# Reading a minibinder interface on IscX, one variant at a time

Target, the bacterial Fe-S assembly protein IscX: MTRPIPHPASRFSWDNETAIVRALEAAYPRVSRFNLTPEKLEEMIRSLPGFMNGSGPPDDDIFNRLIIQWIDLDEDDDDGRWDAGA

Starting binder, an 86-residue minibinder: SARARRSFAVNWHVTQAAQAILAGMPVKPKDSADEIATSITRTAVSETRKRLAAEIGDAELEEILAKVEKDGLTIIRKLVRRKKRQ

Predicted starting complex, target first:
Amino acid sequence: MTRPIPHPASRFSWDNETAIVRALEAAYPRVSRFNLTPEKLEEMIRSLPGFMNGSGPPDDDIFNRLIIQWIDLDEDDDDGRWDAGA
Amino acid sequence: SARARRSFAVNWHVTQAAQAILAGMPVKPKDSADEIATSITRTAVSETRKRLAAEIGDAELEEILAKVEKDGLTIIRKLVRRKKRQ
């Protein structure tokens, strides 16, 4: 009796940007976020565990918003000029 | 959607142009990352406009570039900060 029971991971789709970004961070910690082509980024998102491909991207800016959010997670802010945020 | 991919492709081209400019730029620890990033972003947007003018309709390209310039500044500021740390 050792077969693991499949658990549905948290299910998410294009309308949960926070979940996508967290999943990207967990799945691709070493991928360069500055050099991703549109085709590669979409492929990576659609391959995330728990991602549901019910419909296509909801608007024209979704990939730009996601990449910005993901890049914001990557960088530390030790540069003196940004230690207060914004 | 094709429009979402085009919007991110414009962002990708701006980022690629900015990386090329930054690679050839001496950046000193005391330089203002925000001033450098602003200057690079403006140039990268101009180069991208020229590169894509024949591939994307003028109105669509300008709409995308207006949005990407803000997002590109965020990305490019992080690239400049990374170079300053080197």

The site on IscX is a greasy patch with an acidic rim. The target's loop residues F34, N35, L36 and T37 lead into a helix carrying P38, L41 and E42. Beside them lies a second helix with F63, N64, I67, I68 and I71, flanked by D59, D60 and D61 on one side and D72, D74 and E75 on the other.

The binder covers this patch with its first and third helices. In the starting design, F8 on helix 1 sat among T37, P38, L41, F63, N64 and I67, with W12 further along near N35 and T37. On helix 3, I75 packed against F34, I68 and I71, while basic residues faced the acidic rim.

Every structure and ranking here was computed, and no experiment has yet checked any of them. Each variant was compared with the reference, meaning the best design so far, and replaced it only if it ranked better.

## 1. R5→M and F8→Y

Both positions are on the binder's helix 1. R5 packed on the target's P38 and formed a salt bridge with E42; F8 filled the greasy pocket described above. With both replaced, the variant was a far better predicted binder and became the reference. M5 kept P38 and added contact with E42 and F63. Y8 held most of the old packing and gained a hydrogen bond to the backbone of L36. A plausible reason is that tyrosine stays aromatic while adding a polar group, though the two replacements cannot be separated here.

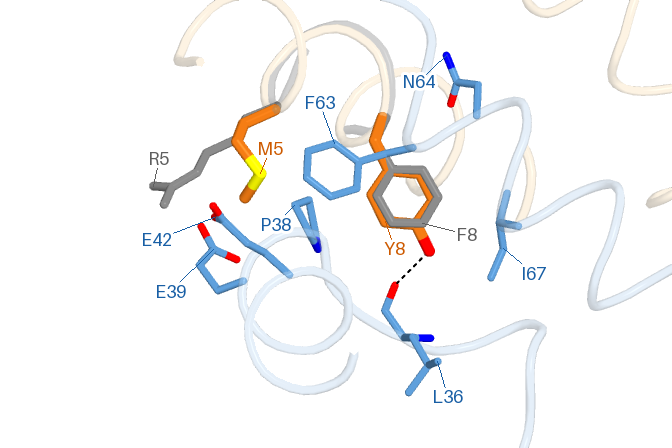
Close-up of R5→M and F8→Y near the target's P38, L41, E42 and F63, with the old side chains in gray, the new ones in orange and the target's residues in blue. The close-ups each come from a single predicted structure, whose polar contacts are dashed; the description keeps to bonds found in a majority of the models.

## 2. R3→A, A4→M and R81→I

On helix 1, R3 packed on and paired with the target's D60, and its neighbor A4 touched D60 and F63. On helix 3, R81 only came near D83. This variant was predicted to bind about as well as the reference, which stayed in place. A3 kept some contact with D60 but lost the salt bridge, while M4 reached P57, D60, I62 and F63. Perhaps the added greasy contact offset the lost charge pair.

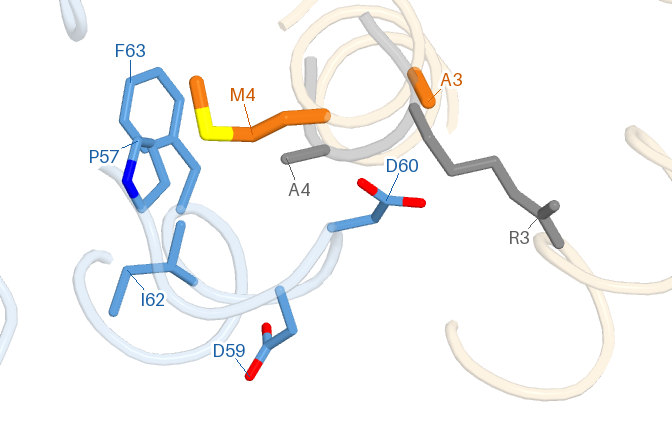
Close-up of R3→A and A4→M near the target's P57, D60, I62 and F63.

## 3. W12→Y

W12, on helix 1, packed on the target's L36, T37 and P38 and hydrogen-bonded to the backbone of N35 and L36. The single replacement swapped one aromatic ring for a smaller one. The result was a better predicted binder, and Y12 was carried forward. Y12 packed on N35, L36, T37 and P38, without the listed hydrogen bonds. The smaller ring may simply suit this stretch of loop better, since the gain came despite fewer polar contacts.

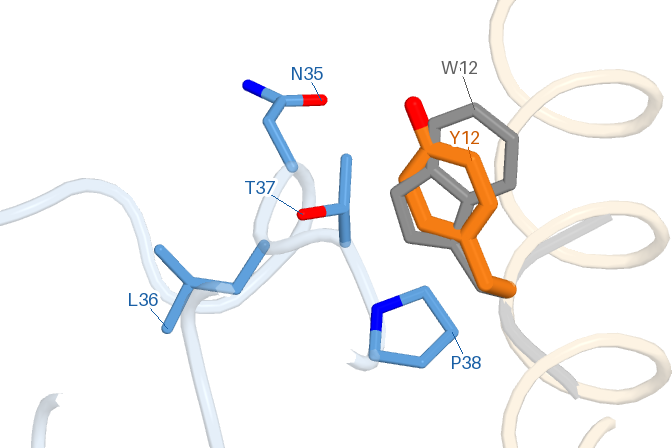
Close-up of W12→Y beside the target's N35, L36, T37 and P38.

## 4. Y8→W and L79→F

Y8 now sat at the heart of the helix 1 contact, on T37, P38, L41, F63 and I67, with its hydrogen bond to the backbone of L36. L79, on helix 3, packed on F34. With larger aromatics at both positions, the variant was a far poorer predicted binder, and the reference stood. W8 kept the hydrogen bond but lost L41, F63 and I67, while F79 still packed on F34. The whole binder shifted, and R3 moved its salt bridge from D60 to D61. Tryptophan's bulk may be too much for the pocket, but L79→F changed at the same time.

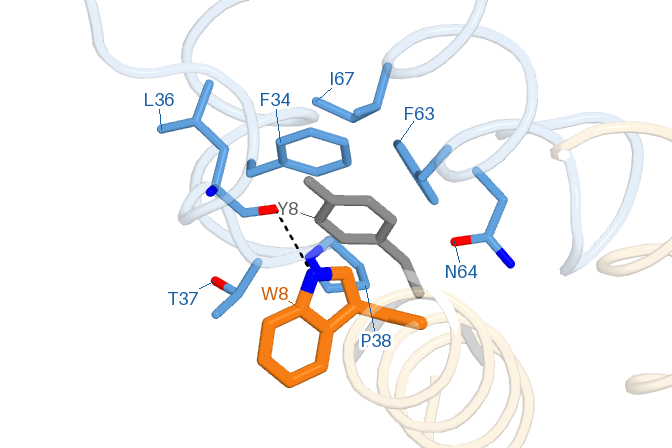
Close-up of Y8→W near the target's L36, T37, P38, F63 and I67.

## 5. Q16→N and Q19→N

These two glutamines, further along helix 1, each hydrogen-bonded to N35 and to the backbone of F34. Asparagine carries the same amide on a shorter side chain. The shortened pair made a poorer predicted binder, so both glutamines stayed. Neither asparagine kept a steady contact with the target, and the nearby T15 lost its packing on F34. The likely reason is reach: the same chemistry, held too far back.

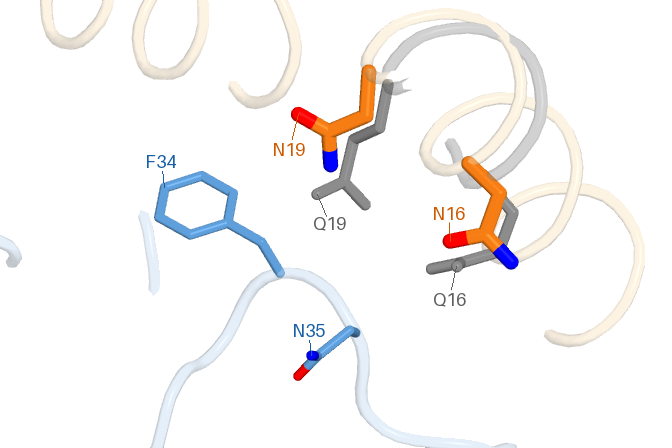
Close-up of Q16→N and Q19→N near the target's F34 and N35.

## 6. Y8→W, Q19→N and K78→M

Y8 and Q19 had the contacts already described. K78, on helix 3, packed on F34, I71, D72 and E75, with a salt bridge to E75 and hydrogen bonds to the backbone of I71 and D72. Together, the three replacements gave a far poorer predicted binder, and the reference was unchanged. The model did not settle on a trustworthy placement, so there are no new contacts to interpret. Losing a positive charge beside the acidic rim could have hurt, but so could either other change.

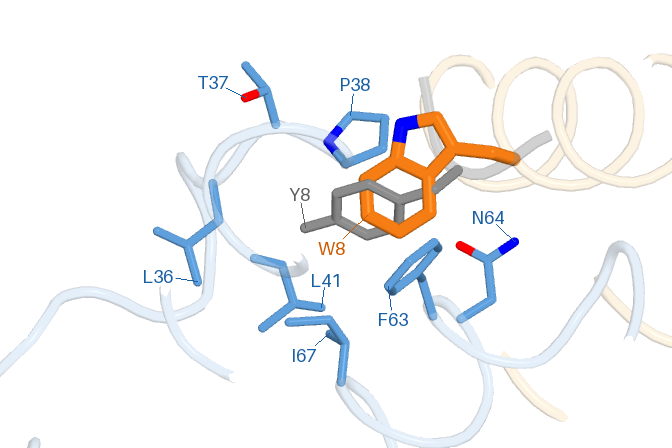
Close-up of Y8→W near the target's L36, P38, L41, F63 and I67.

## 7. T74→I

T74, on helix 3, sat at the margin, only just reaching the target's I68 and D72. Isoleucine is greasier and slightly larger. Predicted binding was essentially level, and T74 was kept. I74 still made only slight contact with I68, and K78 lost its hydrogen bond to the backbone of I71. Extra grease probably counts for little where it finds so little to cover.

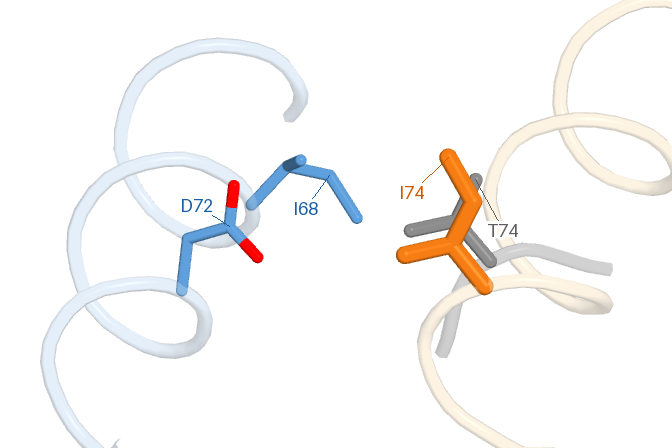
Close-up of T74→I near the target's I68 and D72.

## 8. A9→F

A9, on helix 1, made only glancing contact with the target's P38. The replacement put a large aromatic ring there. The variant was neither a better nor a poorer predicted binder, and the reference held. F9 did pack on P38, but Y12 gave up its own contact with that proline. The new contact may largely have replaced an old one.

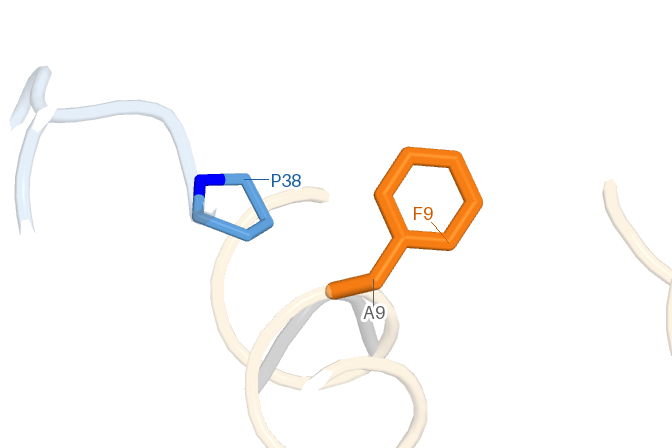
Close-up of A9→F beside the target's P38.

## 9. R81→K

In this reference, R81 on helix 3 packed on the target's E75 and formed a salt bridge with it. Lysine kept the positive charge. The prediction barely moved, and R81 remained. K81 held no steady contact, and K78 lost both its packing on F34 and its hydrogen bond to the backbone of I71. The salt bridge at position 81 therefore seems to have contributed little.

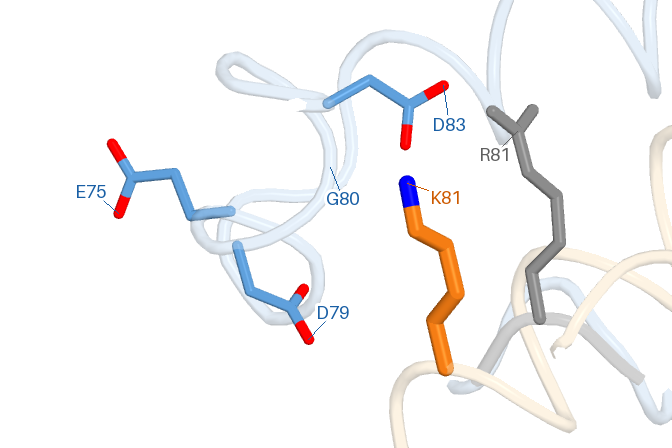
Close-up of R81→K near the target's E75 and D83.

## 10. S7→A, A9→V and Y12→H

All three are on helix 1. S7 hydrogen-bonded to the target's N64, A9 brushed P38, and Y12 packed along N35, L36, T37 and P38. This combination was a far poorer predicted binder and was set aside. A7 still reached N64 through its own backbone, and V9 packed on P38. H12 hydrogen-bonded to the backbone of L36 but packed only on N35. The smaller, more polar ring at 12 is a reasonable suspect, though not an isolated one.

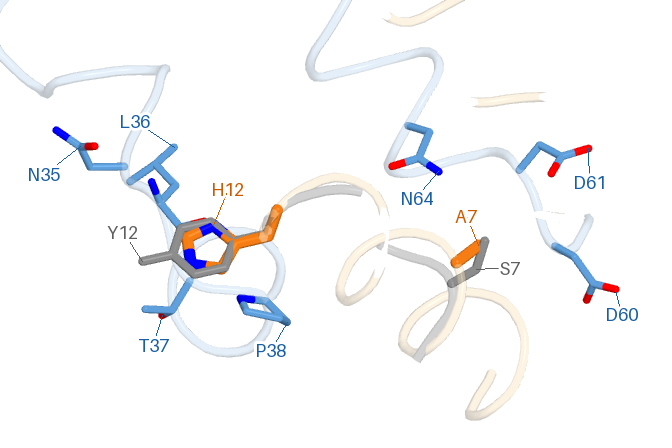
Close-up of S7→A and Y12→H near the target's N64, N35, L36, T37 and P38.

## 11. Y8→W and L79→M

Y8 filled its pocket as before, and L79 packed on the target's F34. Here tryptophan at 8 came with a flexible, greasy methionine at 79. The pair made a far poorer predicted binder, leaving the reference as it was. Again the model gave no dependable placement, so the contacts cannot explain the fall. Tryptophan's size at position 8 remains a possible cause.

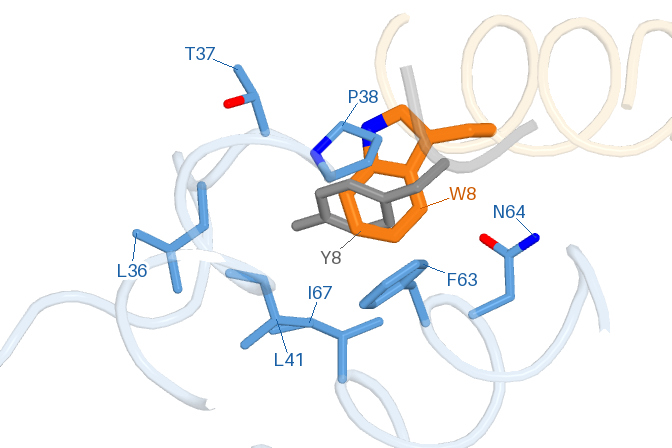
Close-up of Y8→W near the target's T37, P38, L41, F63 and I67.

## 12. N11→H and Q16→R

N11, on helix 1, packed on and hydrogen-bonded to the target's N64. Q16 hydrogen-bonded to N35 and to the backbone of F34. The double replacement was a poorer predicted binder, and neither change was kept. H11 preserved both contacts with N64 and added I68, but R16 merely came close to N35. The lost hydrogen bonds at 16 are the likelier cause.

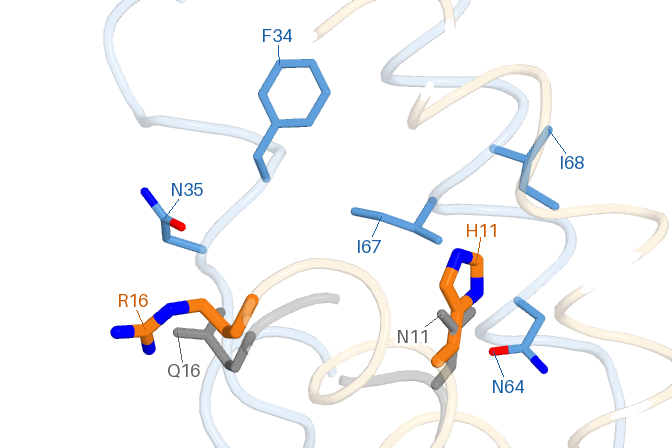
Close-up of N11→H and Q16→R near the target's N64, I68, F34 and N35.

## 13. N11→L, K67→R and K78→H

N11 held N64 as before. On helix 3, K67 formed a salt bridge with the target's D61, and K78 had its wide set of contacts with F34, I71, D72 and E75. With all three replaced, the variant was a better predicted binder and became the new reference. L11 packed on N64 without a hydrogen bond, and R67 kept the salt bridge. H78 packed on F34 and I71 and hydrogen-bonded to D72, but lost the salt bridge with E75. Histidine's ring may suit a spot that is part greasy, part acidic, but the gain belongs to the trio.

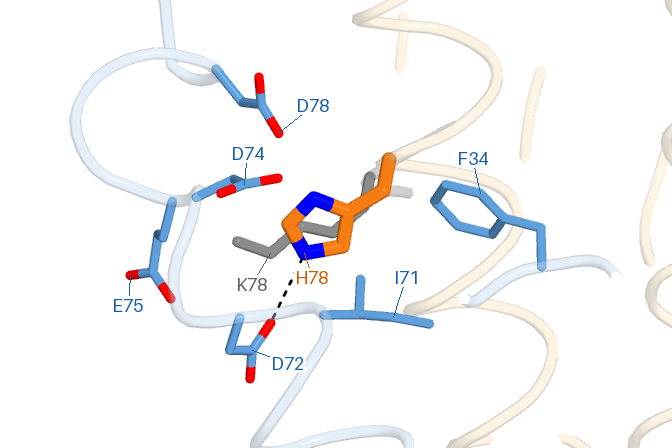
Close-up of K78→H near the target's F34, I71, D72 and E75.

## 14. Y8→F, Y12→Q and H78→K

Y8 and Y12 were the two tyrosines on helix 1, and H78 was the histidine just introduced. Together, the replacements gave a poorer predicted binder, and all three residues stayed. F8 kept the packing of Y8 but not its hydrogen bond to the backbone of L36. Q12 hydrogen-bonded to the backbone of F34 and L36 but lost the packing, and K78 left F34. Losing a polar group at 8 and an aromatic ring at 12 could each have contributed.

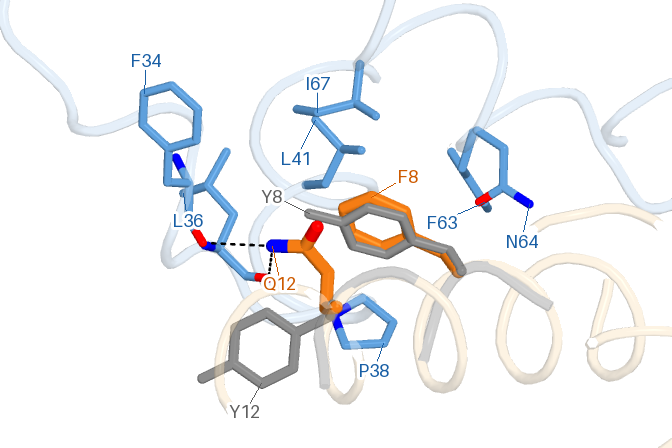
Close-up of Y8→F and Y12→Q near the target's F34, L36, P38, L41 and F63.

## 15. Y12→W, R82→K and R85→H

Y12 packed on the same four loop and helix residues. On helix 3, R82 packed on F34 but lay close to the target's R33, a like charge, and R85 only approached D77 and D78. The variant ranked level with the reference, which remained. W12 packed on T37 and P38 and hydrogen-bonded to the backbone of L36. K82 had slight contact with F34, and H85 had none that lasted. Either aromatic ring seems workable at 12.

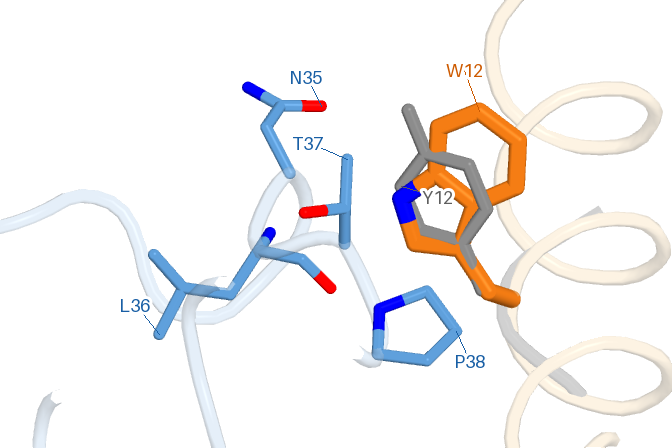
Close-up of Y12→W near the target's N35, L36, T37 and P38.

## 16. S1→Y, Y12→K and I75→L

S1, at the binder's start, lay near P57 and D60. Y12 had its usual packing, and I75 on helix 3 touched F34, I68 and I71. The combined replacements made a far poorer predicted binder, so the reference stood. Y1 packed on P57 and L75 matched the contacts of I75, but K12 lost T37 and P38. A charged, non-aromatic chain is probably a poor substitute for tyrosine there.

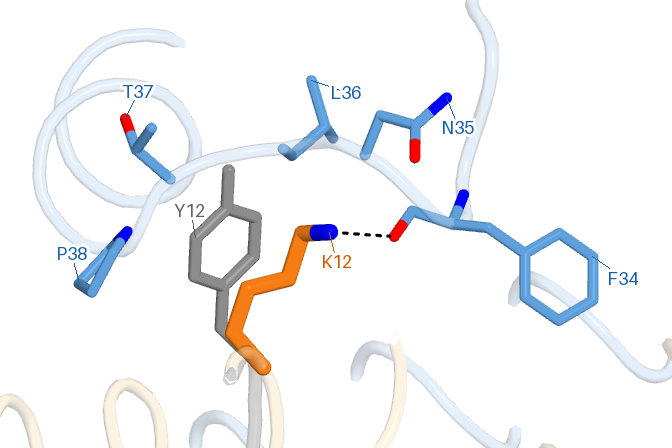
Close-up of Y12→K near the target's N35, L36, T37 and P38.

## 17. A4→V and R67→Y

A4 packed on the target's D60 and F63, and R67 formed its salt bridge with D61. Replacing both left predicted binding about the same, and the reference was retained. V4 added P57, while Y67 packed on D61 without the charge pair. S7 also gained a hydrogen bond to the backbone of D60. Small gains may have balanced the lost salt bridge.

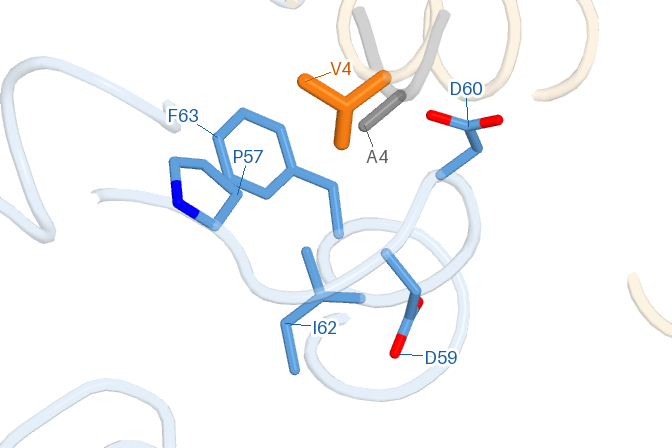
Close-up of A4→V near the target's P57, D60 and F63.

## 18. R3→K, Y8→L and D71→K

R3 packed on and paired with D60, Y8 filled the central pocket, and D71 on helix 3 packed on I68. This variant was a far poorer predicted binder, and none of its changes was kept. K3 still packed on D60 but lost the salt bridge, and K71 added N64. L8 kept P38, L41 and F63 but lost T37, I67 and the hydrogen bond to L36. Leucine offers neither an aromatic ring nor a polar group, which may explain part of the drop.

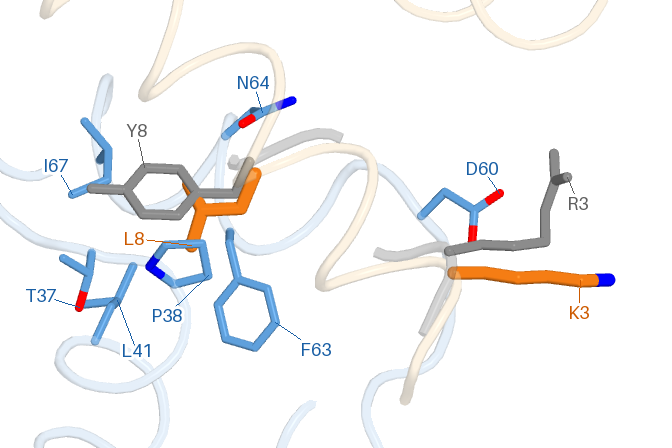
Close-up of R3→K and Y8→L near the target's D60, T37, P38, L41, F63 and I67.

## What this target wants from a binder

The best design overall was the variant from section 13, which carries R5→M, F8→Y, N11→L, W12→Y, K67→R and K78→H relative to the start.

Final binder: SARAMRSYAVLYHVTQAAQAILAGMPVKPKDSADEIATSITRTAVSETRKRLAAEIGDAELEEILARVEKDGLTIIRHLVRRKKRQ

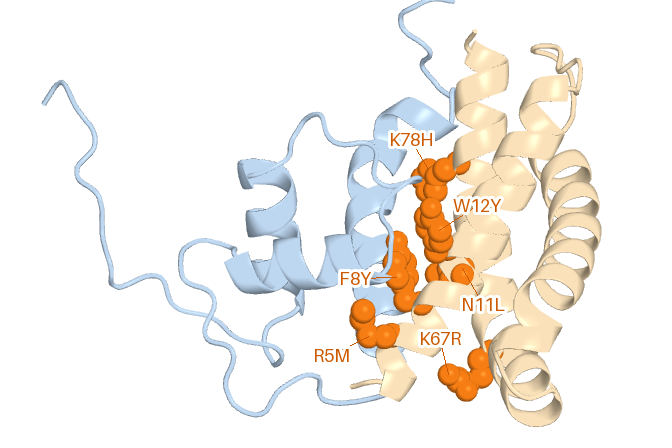
The whole final complex, with the target in pale blue, the binder in pale orange and the side chains that differ from the start as orange spheres.

The predictions favor an aromatic residue with a polar group at binder position 8, where tyrosine packs among the target's T37, P38, L41, F63 and I67 and bonds to the backbone of L36. Every variant that replaced this tyrosine, with tryptophan, phenylalanine or leucine, ranked lower, though always with other changes alongside. Position 12 favors a broad aromatic ring against N35 to P38. Tyrosine and tryptophan both served, while histidine, glutamine and lysine appeared only in poorer combinations.

Positions 16 and 19 appear to need glutamine's length and its neutral amide to reach F34 and N35. At position 5, methionine suits the ground between P38 and F63, on the evidence of one paired change. Leucine at 11 and histidine at 78 arrived together in a gain, so their separate worth is unknown.

Positive charge fits the acidic rim, but the predictions do not reward every salt bridge: those at 3, 67 and 81 could each be lost without a clear penalty, sometimes with other changes that may have compensated. Positions 4, 9 and 74 tolerated greasier side chains without clear benefit. The advice, then, is to protect the aromatic center and the glutamines first, avoid oversized or purely greasy replacements at 8, and treat the rim as secondary.